The target was a DUF86 domain-containing protein.

Target sequence: MGNKTVVYKQKVQDNLAESRKHLLRLENAFDALGQNYTFPMSKDTFSKILSSVEHLAYSDQIIYRFSKLQDCMGAKLFRSVLLYEGENINKPFLDILNQLEAINIINVDEWFEIRDLRNEIAHEYDDDEEKAIEIINAIFKLRDELDTILRAVESLII

Starting minibinder sequence: MELLREIFGEQAEEVLKILKRIFFGPDYDPDADDDGDDDDDEEERDFFDWLQSVLERYQKRLLQ

Structure prediction before any mutation:
Amino acid sequence: MGNKTVVYKQKVQDNLAESRKHLLRLENAFDALGQNYTFPMSKDTFSKILSSVEHLAYSDQIIYRFSKLQDCMGAKLFRSVLLYEGENINKPFLDILNQLEAINIINVDEWFEIRDLRNEIAHEYDDDEEKAIEIINAIFKLRDELDTILRAVESLII
Amino acid sequence: MELLREIFGEQAEEVLKILKRIFFGPDYDPDADDDGDDDDDEEERDFFDWLQSVLERYQKRLLQ
């Protein structure tokens, strides 16, 4: 019985390592921008970011790493957690989220907020300065919840 | 590469090193030739995709 559990634990650990890499690089980008800017950012601040390829790259890194982190967690990490717990994952995604909430990994409403922001990034045209500011400020607000989820998974698998 | 040189000219290699440090993190050594690792291969492809997108947005926003 330990062979499946060892395999699924390794998959959770691998998905955590990938998630932690994205979160670290997201946080590093916020720290780097924070040397020159305050968060949440104002509309006037973003025009200054556009004049510097470094500052623009950090802002785009934030959006990129949030998207990668959400994708990894939603598509890979959550499934591997349920497999580790011995659960069936062949079910609607809402049922997967409800099971994760039942074992205190996520808050479903907060996860839908994160997913909705990820969908906004994927569907929005990227030349709107006010939209980019809104997205970065929303990521700033949500980043602590992403860390909370990862800590809960880490505690689960010891 | 072509867009990076178009925008930055002779400074393109210095800018490339800066952008790699941003993407891979502050401990990234741009002078190390580290292309052979499996994870590095996939991340290198991701880096060039990201780089192209950043440069296109930078160039486009400069024209506005």

Every structure and outcome described here came from computed predictions, and no affinity was measured.

## Mutant 1: R57H

In the starting design, R57 on the binder's third helix formed a salt bridge with target D60. The swap R57H improved predicted affinity for the target, and this mutant became the working design.

H57 held on to D60 through a hydrogen bond and also lay against target L56. A compact ring probably suited this spot because it could serve both the carboxylate and the nearby leucine.

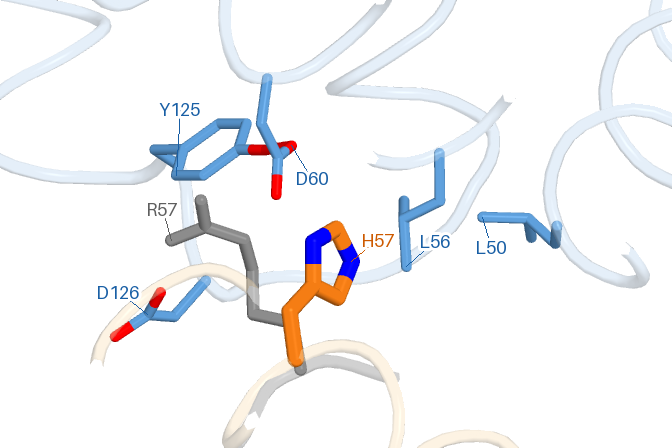
R57H beside target L56 and D60, with the old side chain in gray, the new one in orange and target residues in blue. In every panel, a dashed line is a polar contact in that particular model; the description keeps to bonds found in a majority of the models.

## Mutant 2: I22V

I22V shortened a side chain on the binder's second helix that touched target E54, A57 and Y58, while its backbone hydrogen-bonded to target Q61. As a variant of the working design, it was predicted to be a stronger binder, and it was carried forward with R57H.

V22 gave up E54, kept the other contacts and settled against Q61. Binder P26, in a loop, also reached target N28. Removing one carbon may have let this stretch sit more comfortably on the target.

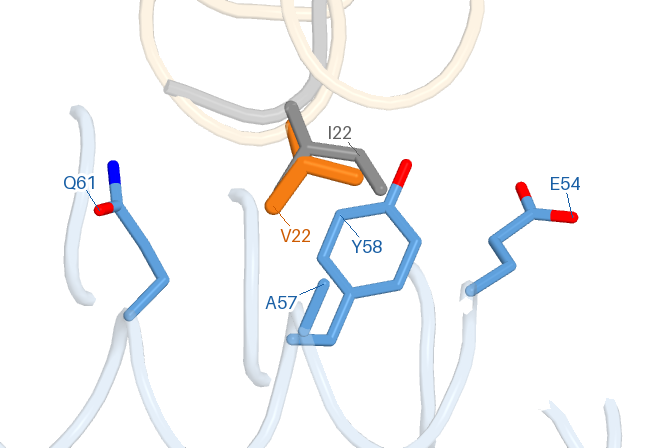
I22V with target E54, A57, Y58 and Q61.

## Mutant 3: F23H

F23H replaced a second-helix phenylalanine that rested against target Y64 and R65 and made backbone hydrogen bonds to Q61 and R65. The sequence containing it bound more loosely in the prediction and was set aside.

H23 hydrogen-bonded to target R65 and, through the backbone, to R25 and Q61, but the ring's packing was gone. Binder V22 lost target Q61 and binder P26 lost target N28. The new polar contacts, including some from binder D46, apparently could not replace a well-seated nonpolar ring.

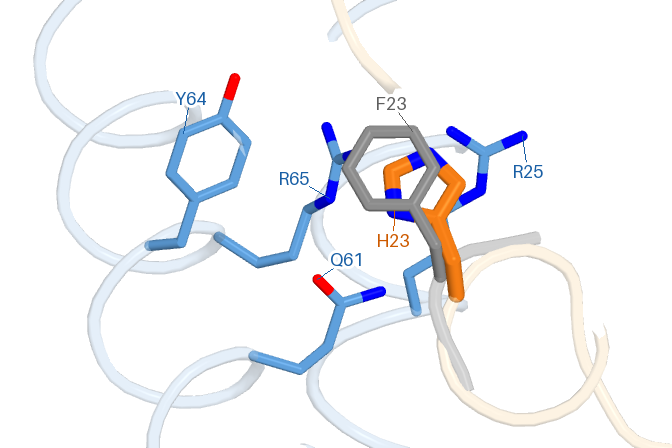
F23H with target R25, Q61, Y64 and R65.

## Mutant 4: I18M

Binder I18, on the second helix, leaned against target E54. The swap I18M left predicted affinity about as it was, so isoleucine stayed.

Methionine touched the same glutamate, suggesting that either a branched or a flexible nonpolar chain could supply this contact.

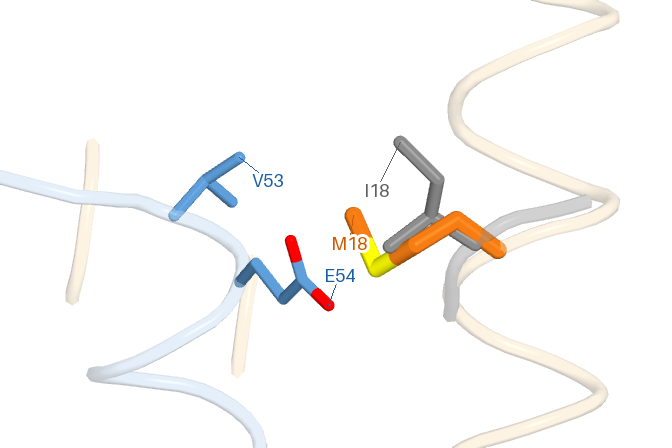
I18M beside target V53 and E54.

## Mutant 5: R61Q

R61Q removed a charge near the end of the binder's third helix, where the working design's arginine touched target L50 and E129 and formed a salt bridge with the latter. This variant was modelled as a roughly equally effective binder and was not adopted.

Q61 retained only the L50 contact. The salt bridge seemed to add little, as often happens when water competes for charged groups.

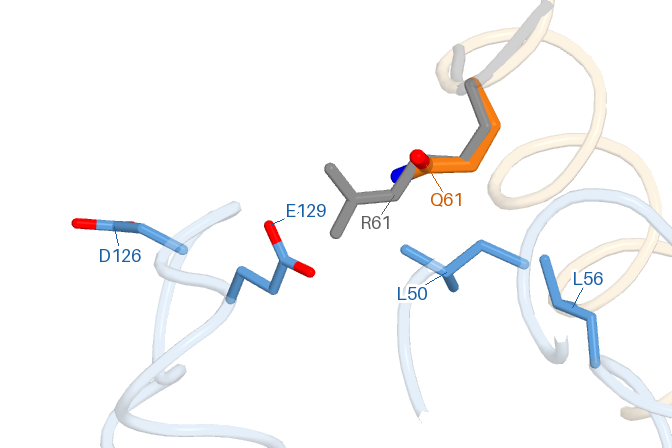
R61Q near target L50 and E129.

## Mutant 6: D46A

D46A trimmed a third-helix aspartate that only grazed target Y64. The sequence containing it was predicted to bind with much the same tightness, and the working design kept D46.

Alanine likewise just brushed Y64, so the carboxylate had probably been contributing little.

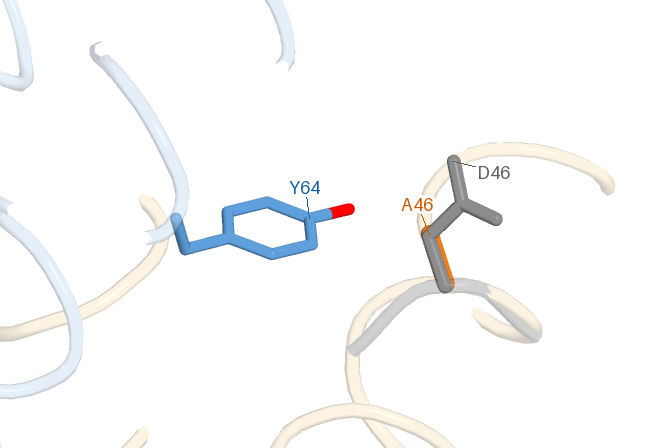
D46A beside target Y64.

## Mutant 7: W50D

Binder W50, on the third helix, lay across target A57 and Y64. The swap W50D greatly weakened predicted affinity and was discarded.

Aspartate lost both contacts and put a negative charge close to target D60. Binder V22, F23 and P26 also lost contacts, although binder E43 gained a salt bridge with target R65 and binder D46 engaged target Y64. Charge repulsion likely compounded the loss of a broad aromatic surface.

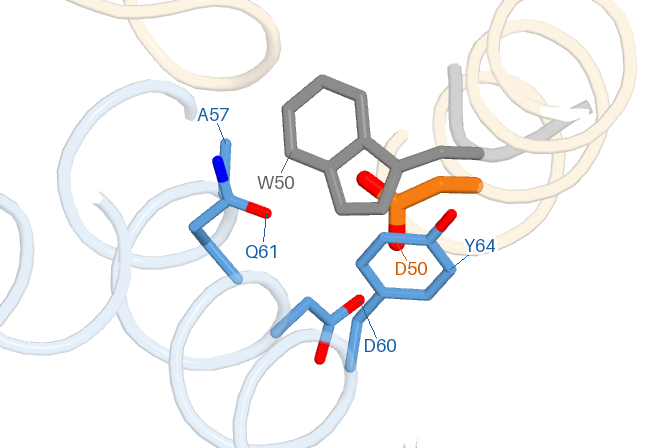
W50D with target A57, D60, Q61 and Y64.

## Mutant 8: G25N

G25N added a side chain to a binder loop glycine that scarcely reached target N28. Relative to the working design, this mutant was a weaker predicted binder, and glycine was retained.

N25 made only glancing contact with target R25 and N28, which did not explain the decline. The loop may have needed a backbone shape that glycine adopts more easily.

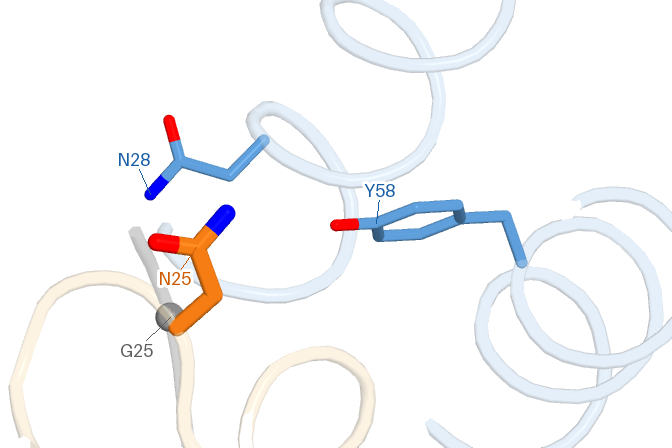
G25N near target N28 and Y58.

## Mutant 9: Y58L

Y58L replaced the binder's third-helix tyrosine, which nestled against target V53 and L56. The sequence containing leucine was computed to bind more loosely and was not kept.

L58 touched the same pair, but contacts lapsed between binder V22 and target Q61 and between binder V54 and target A57. Binder R61 lost its salt bridge while binder K60 gained one. Tyrosine's shape may have helped position the helix in a way that nonpolar character alone could not.

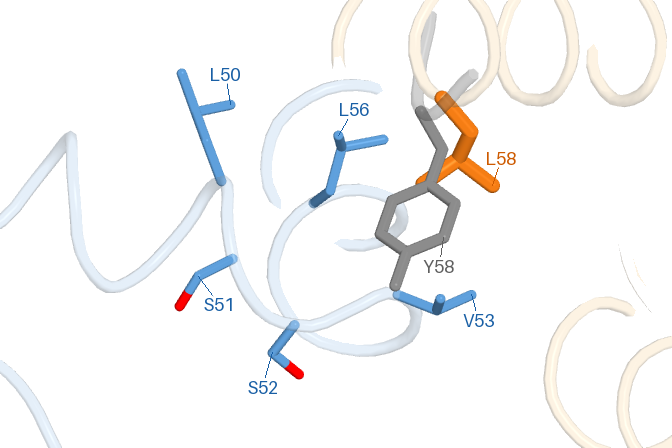
Binder Y58L with target V53 and L56.

## Mutant 10: W50M

W50M put a flexible, uncharged chain in place of the binder ring that covered target A57 and Y64. It sharply lowered predicted affinity, and tryptophan stayed.

M50 met target D60 instead, and binder H57 lost its hydrogen bond to that residue. New salt bridges from binder E42 and E43 to target K68 and R65 did not compensate. Since methionine brought no charge, the missing ring was the likelier cause.

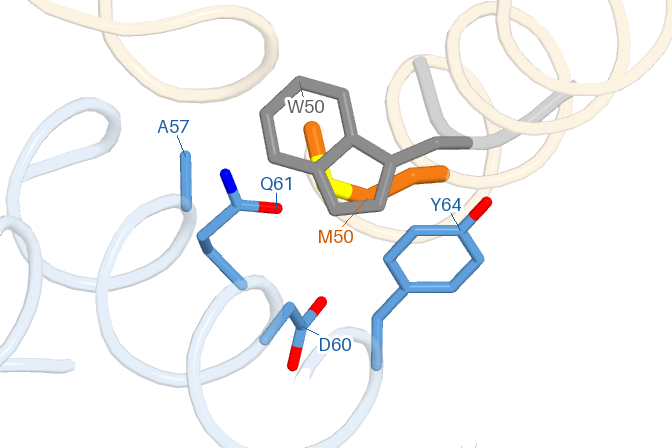
W50M with target A57, D60, Q61 and Y64.

## Mutant 11: R61H

R61H exchanged the binder arginine that contacted target L50 and paired with target E129. As a variant of the working design, it was expected to bind about equally well, and it was not carried forward.

H61 kept L50 and lost E129, while binder K60 gained a salt bridge with target D127 and binder F24 a backbone hydrogen bond to target R25. These gains may have offset the loss, though R61Q had suggested there was little to offset.

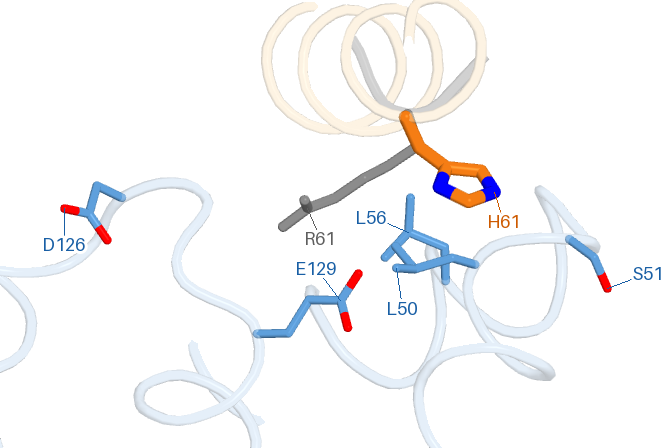
R61H near target L50 and E129.

## Mutant 12: K60A

K60A shortened a third-helix lysine that had no lasting target contact in the working design. The sequence containing it bound with essentially unchanged tightness in the model, and lysine remained.

Alanine made no stable contact either. The salt bridge that K60 formed with target D127 in the starting design and some mutants therefore appeared dispensable.

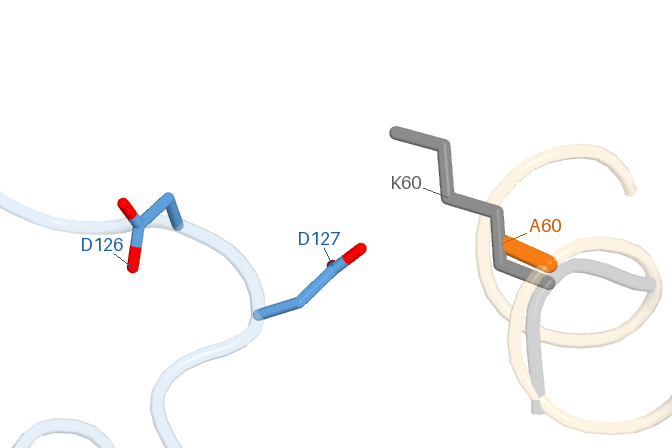
K60A near target D126 and D127.

## Mutant 13: W50H

W50H placed a smaller, more polar ring where the binder's tryptophan met target A57 and Y64. The swap cut predicted affinity severely and was dropped.

H50 still reached Y64, and it touched and hydrogen-bonded to target D60, but it missed A57. Binder H57 also lost target L56, and binder V22 and F23 lost some packing. Aromatic character alone seemed insufficient without tryptophan's span.

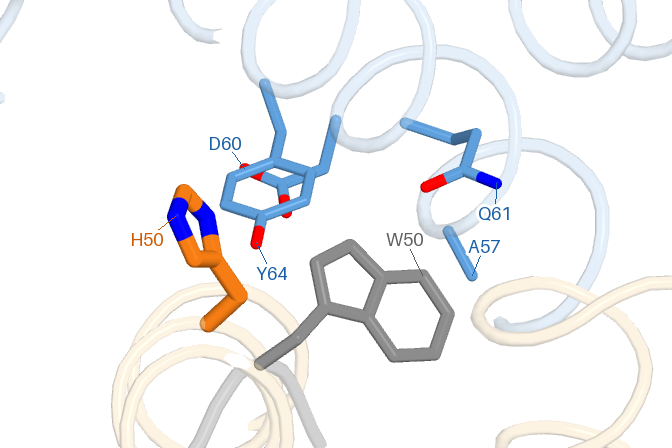
W50H with target A57, D60, Q61 and Y64.

## Mutant 14: R61K

R61K preserved the positive charge of the binder arginine that lay against target L50 and bridged to target E129. This variant was predicted to be about as effective a binder as the working design, which stayed unchanged.

Despite its charge, lysine contacted only L50. Every residue tried here kept that contact, so it may have been the useful part of this position, although no swap tested its removal.

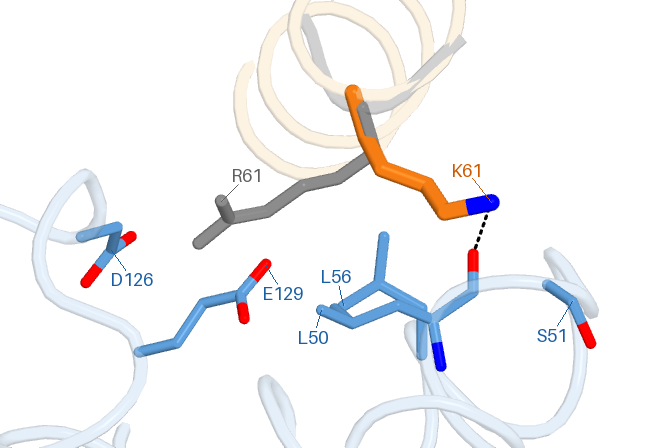
R61K near target L50 and E129.

## Mutant 15: Y58W

Y58W enlarged the binder ring that sat against target V53 and L56. The sequence containing it was predicted to bind far more loosely and was rejected.

W58 kept both contacts, reached target A57 and hydrogen-bonded to target D60. However, binder W50 and V54 both lost A57, and binder H57 lost L56. The larger ring probably gained its contacts by displacing its neighbours on the helix.

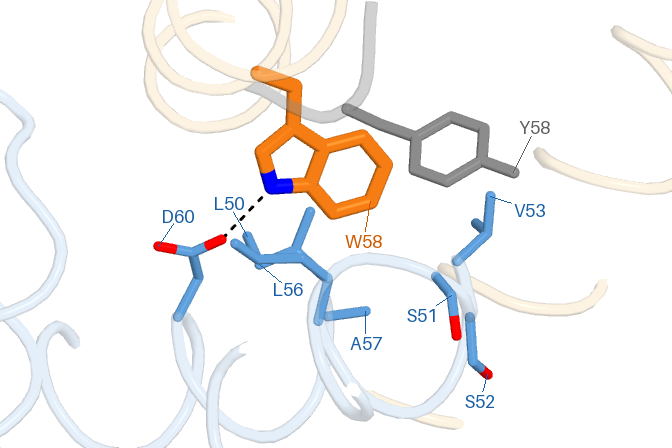
Binder Y58W with target V53, L56, A57 and D60.

## Mutant 16: Y58T

Y58T substituted a short, branched side chain for the binder tyrosine covering target V53 and L56. It weakened predicted affinity, and tyrosine was kept.

T58 only skimmed those residues, and binder V22 no longer rested against target Q61, although binder K60 paired with target D127. Threonine was likely too short to fill the space.

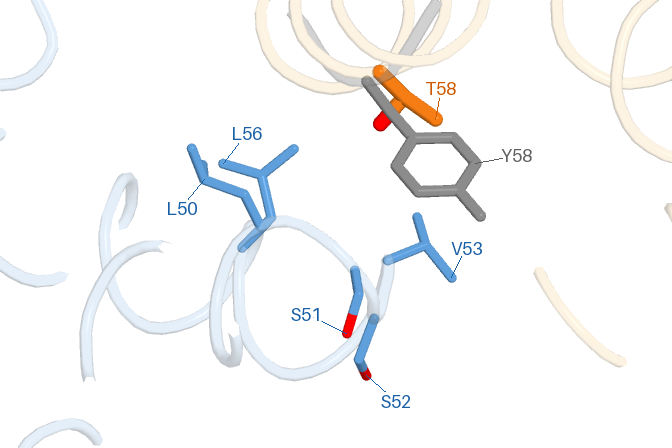
Binder Y58T with target V53 and L56.

## The resulting design

The best design overall carried R57H and I22V. It was predicted to bind far better than the starting design, and its interface was modelled with confidence.

Final sequence: MELLREIFGEQAEEVLKILKRVFFGPDYDPDADDDGDDDDDEEERDFFDWLQSVLEHYQKRLLQ

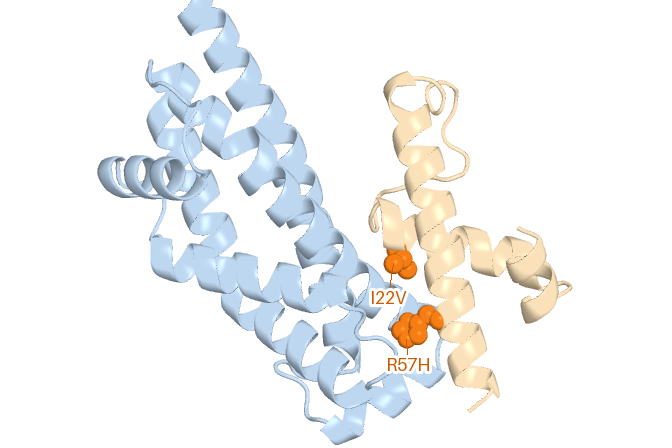
The whole final complex, with the target in pale blue, the binder in pale orange and the side chains of binder V22 and H57 as orange spheres.

## What the target wanted

The predictions favored closely fitted side chains along the target helix running from V53 to R65. Three binder aromatics appeared to carry the interface: W50 across target A57 and Y64, F23 against target Y64 and R65, and Y58 against target V53 and L56. Every replacement tried at position 50 was very costly, and position 58 preferred tyrosine over both smaller and larger residues.

Around these rings, compact residues fared better: valine at binder position 22, against target A57, Y58 and Q61, and histidine at binder position 57, spanning target L56 and D60. Glycine was preferred to asparagine at binder position 25, whereas positions 18, 46, 60 and 61 tolerated the swaps tried. Binder F8, P26 and V54 supplied further packing, and binder E43 paired with target K21 and R25, but none was varied.

The predictions argued against shrinking the aromatic anchors, placing an acid at binder position 50 beside target D60, or crowding position 58. Extra hydrogen bonds and salt bridges did not rescue mutants that had lost the central packing.